Designing a minibinder against a streptococcal RelE/ParE toxin

The target was a Streptococcus toxin of the RelE/ParE family, part of a type II toxin-antitoxin system. The binder was a 71-residue miniprotein.

Target sequence: MDRYKVELAPEVFEQIQSIKNYITVVLQSLVNADRTVERIFDDLERLELFPERGFDADEKVGVQLSKHVKSRGISISKGSYLAFYTIKEDEKLVYVTHLVSSKSDYASLFKL

Starting binder: MLFKLKNGELFDEGDNSRIYVFQKSENTYKLVFIRKNPDDPDGYKIRIFSFTADSPEEVIKRVTFFFYLLR

The site combined a strand, carrying target V6, E7 and L8, with a helical surface where target F13, V37 and F41 lay beside the acidic E38, D42 and E45. The binder's third strand paired with the target strand, while its first two strands faced the helices. All structures and outcomes here were computed predictions, not assay measurements. Every change was made in the binder, starting from the best design so far.

In trial 1, after D42->N, the binder showed a gain in predicted affinity over the starting design. Both residues, in a binder loop, made a backbone hydrogen bond to target Y95, so the contacts did not explain the gain. Shedding a negative charge may have suited this acidic site. The change was kept.

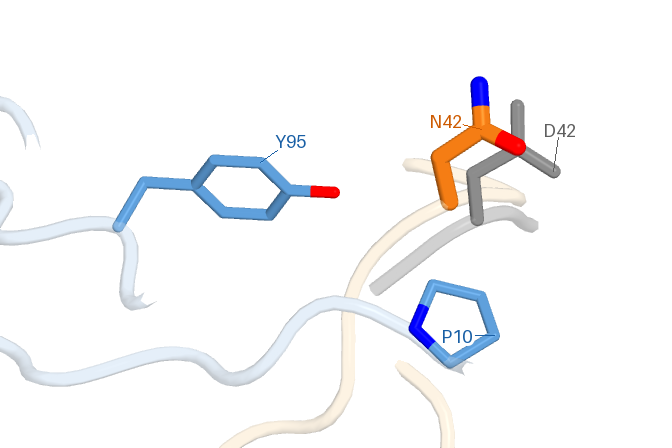
D42->N is shown with target P10 and Y95, with the old side chain in gray, the new one in orange and target residues in blue. Only one of the repeated predictions is pictured each time, with dashes for its possible hydrogen bonds; only those that persist from model to model count as bonds in the text.

In trial 2, after G43->A and F67->A, the predicted affinity was higher. The loop glycine had only grazed target E7, L8 and Y95, whereas alanine rested against E7. Position 67, in the binder's helix, had no lasting target contact either way, and binder I46 lost its contact with target V6. Alanine may have stiffened the loop, but neither change could be credited alone. Both were kept.

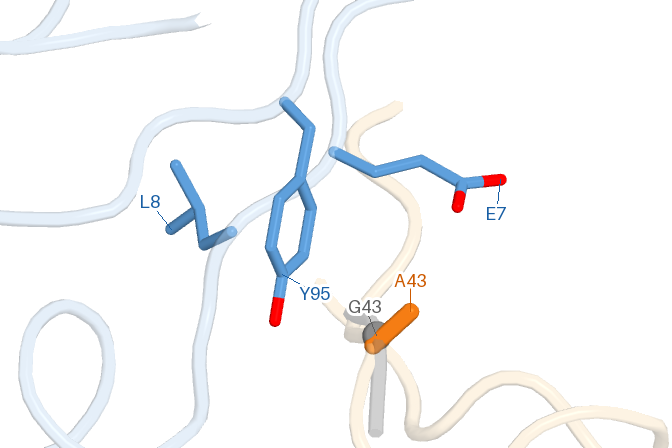
G43->A is shown with target E7, L8 and Y95.

In trial 3, V32->M with P41->K was predicted to disfavor binding. On the second strand, methionine retained valine's contact with target F41 and also reached E38, while the loop lysine lost proline's faint contact with target P10. Binder F22 left target F41, binder K24 and K30 lost salt bridges to target D42 and E45 respectively, and K30 gained one to E38. Crowding by methionine or a loop loosened without proline could have been responsible. Both changes were dropped.

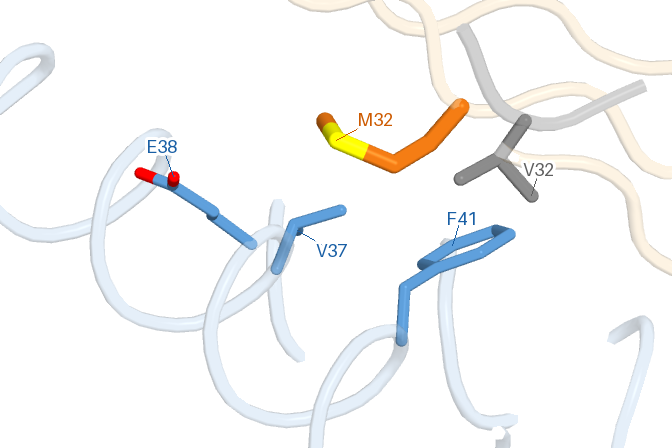
V32->M is shown with target V37, E38 and F41.

Trial 4 evaluated N7->D, and this binder was predicted to bind about as strongly as the best design so far. In these models neither loop residue held a contact with the target, so the new charge had no evident partner. N7 stayed.

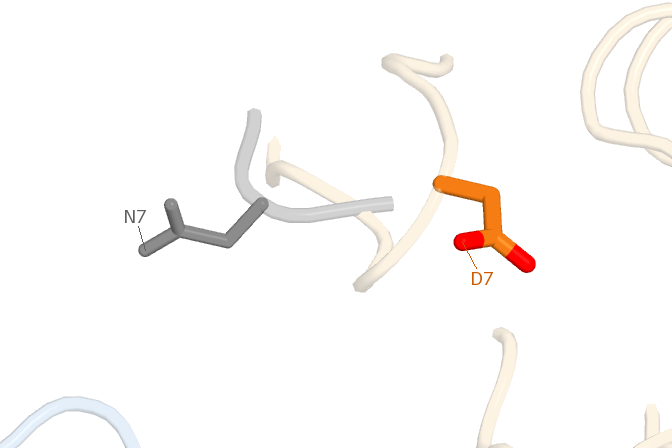
N7->D is shown with the old binder overlaid on the new pose and no target residue near enough to draw.

In trial 5, after E9->Q, the binder showed rough parity in predicted affinity with the best design so far. This loop glutamate, paired with target K20 in the starting model, now lay near the like charge of target D34. Glutamine removed that apparent repulsion but found no partner, and it was not adopted.

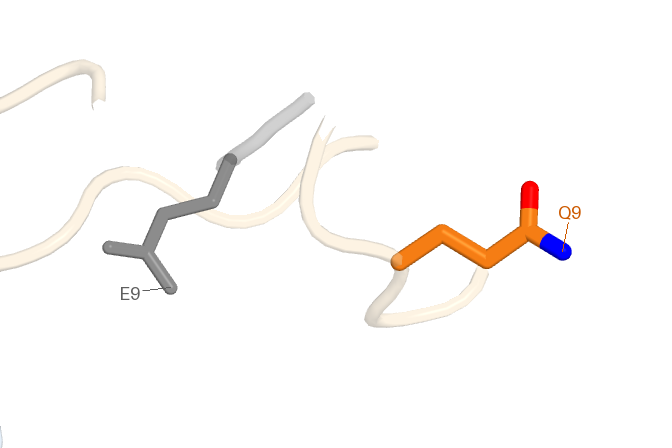
E9->Q is shown with the old binder overlaid on the new pose and no target residue within drawing range.

In trial 6, after Y20->G and A43->L, the predicted affinity was far lower. On the first strand, Y20 had hydrogen-bonded to target Q17 and lain against V37 and F41, while A43 had touched target E7. The variant could not be placed reliably on the target. Glycine removed the ring and its hydroxyl and suits strands poorly, making it a plausible cause, though leucine might also have crowded the loop. Both were discarded.

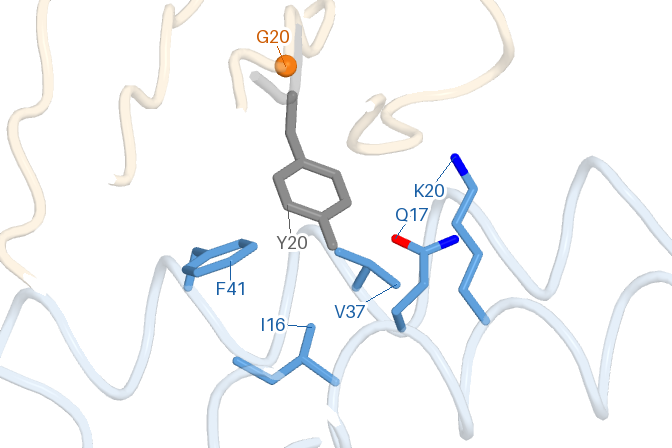
Y20->G is shown with target I16, Q17, K20, V37 and F41, with the variant overlaid on the earlier pose.

In trial 7, N42->Y had a roughly neutral influence on predicted binding. The backbone hydrogen bond to target Y95 persisted. Two very different uncharged side chains thus fared alike, supporting the idea that the original aspartate's charge had been the drawback. N42 was retained.

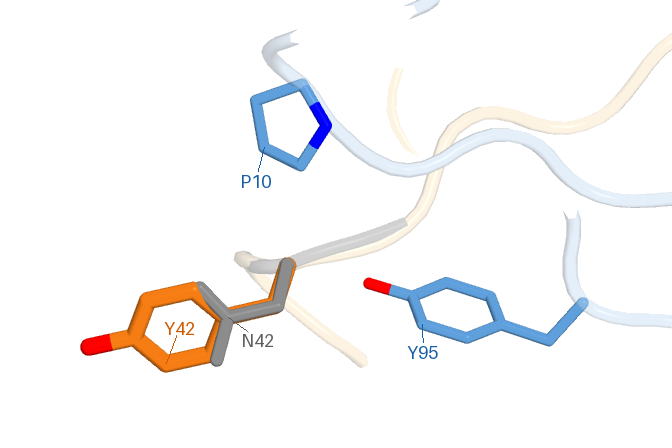
N42->Y is shown with target P10 and Y95.

Trial 8 evaluated Q23->R, which was predicted to bind about as well as the best design so far. This first-strand glutamine only brushed target E38, and arginine formed no lasting contact. Being near an acidic patch was apparently not enough to make a positive charge useful, and Q23 stayed.

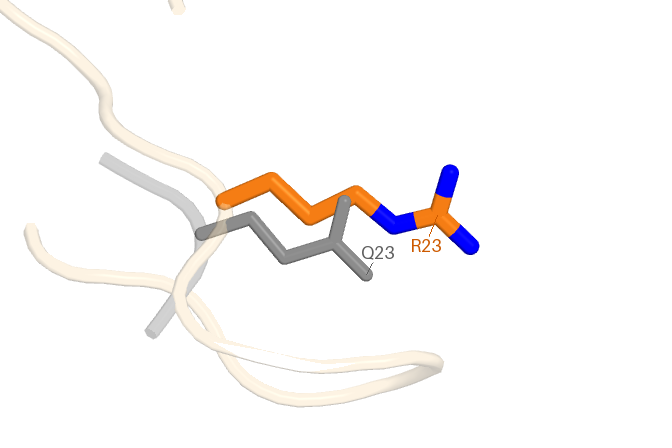
Q23->R is shown with no target residue close enough to draw.

In trial 9, after E9->D, the binder roughly matched the best design so far in predicted affinity. The shorter acid no longer approached target D34 and engaged nothing else, suggesting again that the repulsion cost little. It was set aside.

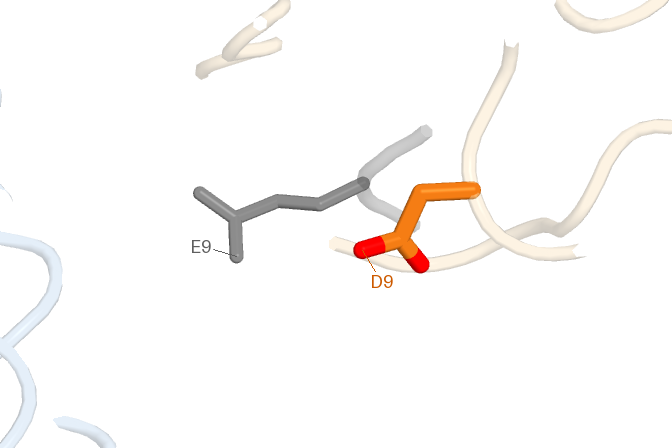
E9->D is shown with the old binder overlaid on the new pose and no target residue near enough to include.

In trial 10, after E9->K, the predicted affinity was about the same. Lysine lay against target D34, replacing like charges with opposite ones, but formed no salt bridge. Charges on a loop are often screened by water, which may explain why even a reversal mattered so little. E9 remained.

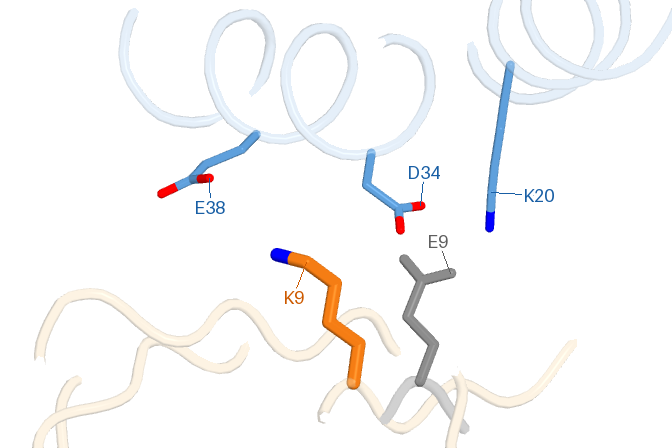
E9->K is shown with target K20, D34 and E38.

In trial 11, F11->H neither favored nor disfavored predicted binding. The loop phenylalanine had no persistent target contact, and histidine only skimmed target Q17, while binder E9 came to rest against target K20. These contacts were probably too peripheral to matter, and F11 stayed.

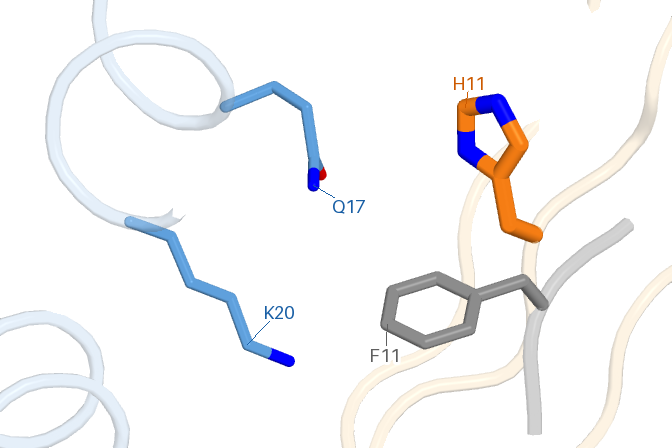
F11->H is shown with target Q17 and K20.

Trial 12 evaluated I46->F, and this binder was predicted to bind more strongly than the best design so far. From the third strand, isoleucine had reached only target L8. Phenylalanine touched target V6, L8, F41, L44 and E45, probably filling a largely hydrophobic space between the target's strand and helix. Elsewhere, binder Y20 gained contact with target K20, F22 left target F41, and the salt bridges of binder K24 and K30 rearranged. The same shifts had accompanied the loss in trial 3, so the ring's own packing was the likelier source of the gain. F46 was carried forward.

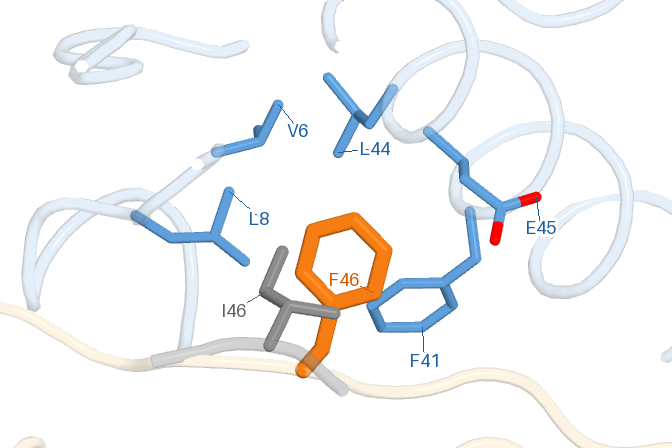
I46->F is shown with target V6, L8, F41, L44 and E45.

In trial 13, after E9->L, the binder was about level with the best design so far in predicted affinity. Glutamate had been resting on target K20, and leucine gave up that contact. Acidic, basic, polar and hydrophobic side chains had now all fared alike here, so E9 was left in place.

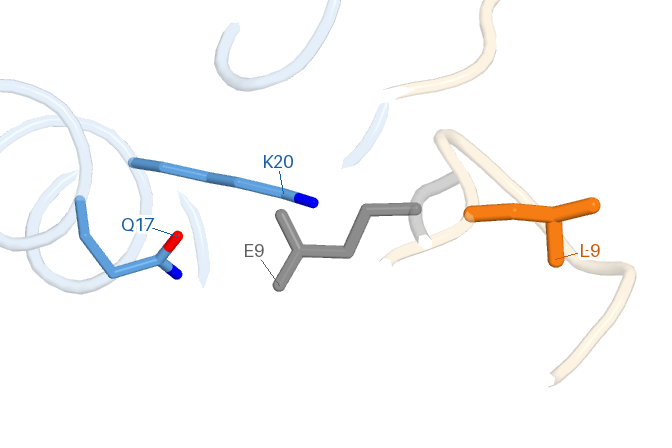
E9->L is shown with target Q17 and K20.

In trial 14, after Y44->L, the predicted affinity was lower. Leucine preserved the third strand's backbone hydrogen bond with target L8 and its contact with F13, but no longer covered P10. Binder R18 also lost its hydrogen bond to the backbone of target F13, its salt bridge with E14 and its contact with Q17. Aromatic rings stack well on proline, and this one may also have helped to position R18. Y44 was retained.

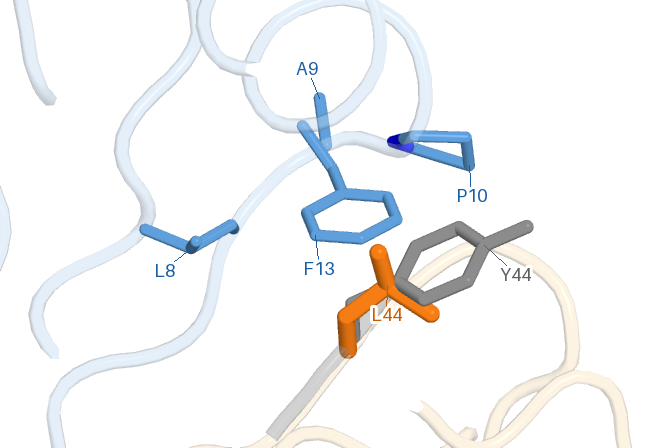
Y44->L is shown with target L8, A9, P10 and F13.

In trial 15, T52->K left predicted binding essentially unchanged. Although it sat on the third strand, this position made no sustained target contact with either side chain, leaving the added charge without a partner. It was not kept.

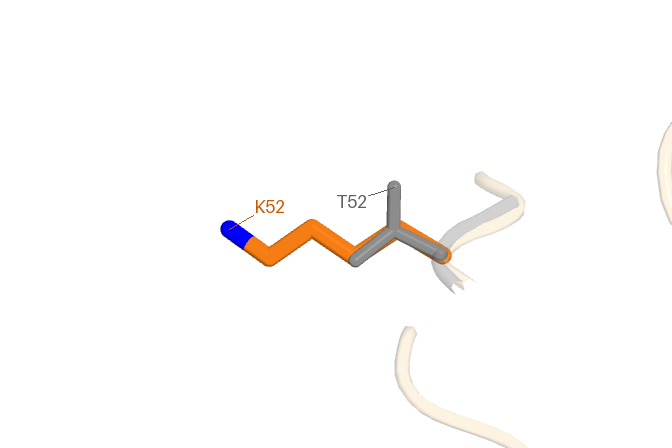
T52->K is shown with no target residue near enough to draw.

Trial 16 evaluated N7->D with K30->R, and this binder was predicted to bind about as strongly as the best design so far. Aspartate lost the contact that N7 now made with target L30. On the second strand, arginine preserved lysine's salt bridges to target E38 and D42, though not its packing against E38. Either positive side chain seemed able to serve these acids, and neither change was adopted.

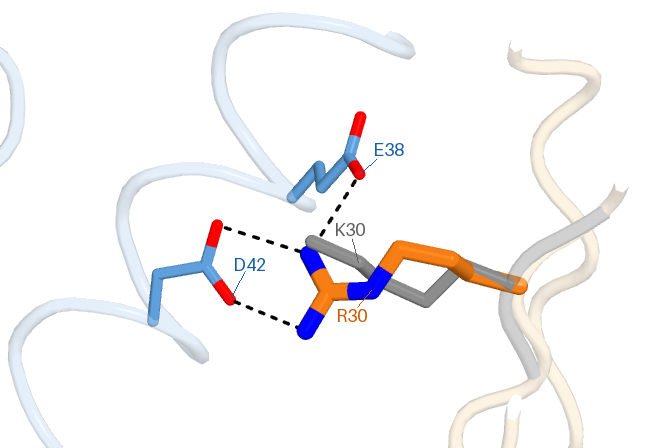
K30->R is shown with target E38 and D42.

In trial 17, after F22->L, the binder showed a large loss in predicted affinity. From the first strand, phenylalanine had covered target D34, V37 and E38, whereas leucine touched the two acids but missed the hydrophobic V37. Binder R18 again lost its interactions with target F13, E14 and Q17. The smaller side chain may have unsettled how the strand sat on the helices, so hydrophobicity alone seemed insufficient. F22 stayed.

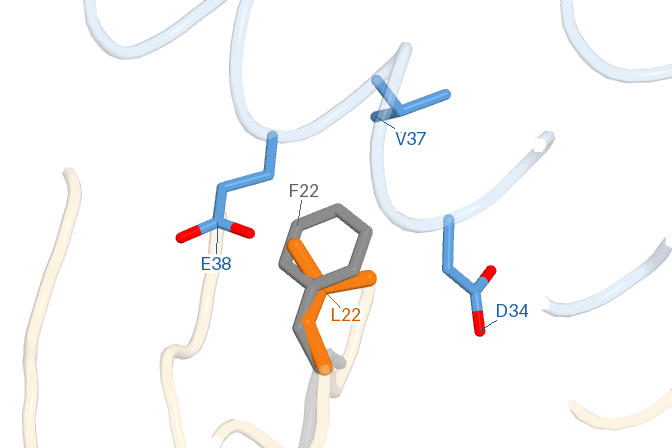
F22->L is shown with target D34, V37 and E38.

In trial 18, after A43->S, the predicted affinity was about the same. Serine replaced alanine's packing on target E7 with a hydrogen bond, and binder D40 no longer lay near that like charge. The new bond may merely have replaced one to water. A43 was retained.

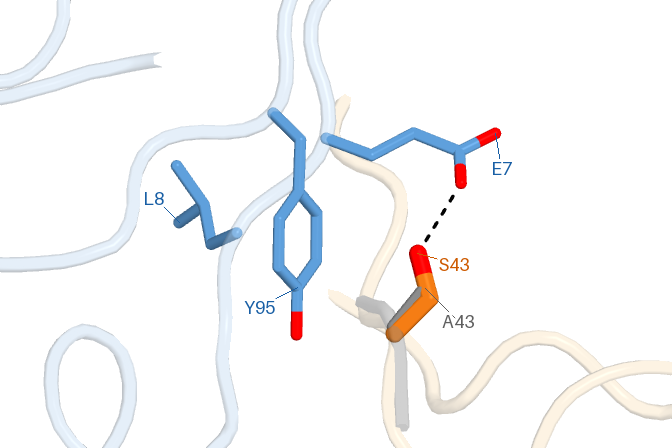
A43->S is shown with target E7, L8 and Y95.

The best design overall came from trial 12 and carried D42->N, G43->A, I46->F and F67->A. It was predicted to bind far better than the starting design, with a confidently modelled interface.

Final binder: MLFKLKNGELFDEGDNSRIYVFQKSENTYKLVFIRKNPDDPNAYKFRIFSFTADSPEEVIKRVTFFAYLLR

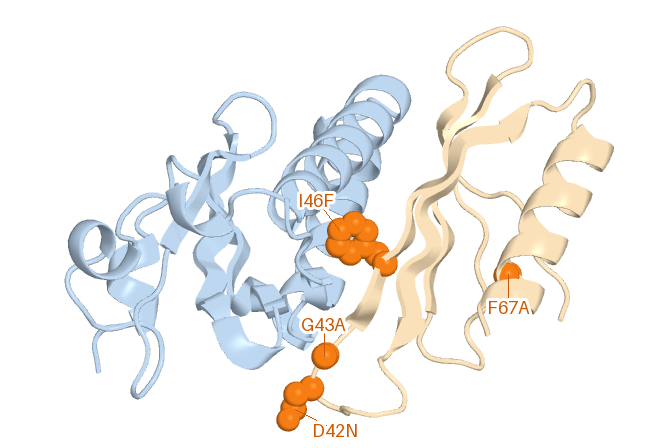
The final complex is shown with the target in pale blue, the binder in pale orange and the side chains that differ from the start as orange spheres.

For this target, the predictions favored aromatic side chains on the binder's strands: F46 reaching between target L8, F41 and L44, F22 covering target V37, and Y44 lying on target P10 and F13 while its backbone paired with L8. Binder Y20 probably belonged with them, though it was never changed alone. Around these rings, the favored design placed binder V32, I34 and I48 against target F41, R18 beside target E14, and K24 and K30 at the acidic patch, with arginine also tolerated at 30. In the loop before the third strand, the predictions favored an uncharged residue at 42 and accepted alanine or serine at 43.

They argued against smaller aliphatic side chains at binder positions 22, 44 and 46, an aspartate at 42, and the combinations Y20->G with A43->L and V32->M with P41->K. The changes tried at binder positions 7, 9, 11, 23 and 52 brought no predicted benefit, so filling the hydrophobic surface looked more promising than adjusting charges at the margins.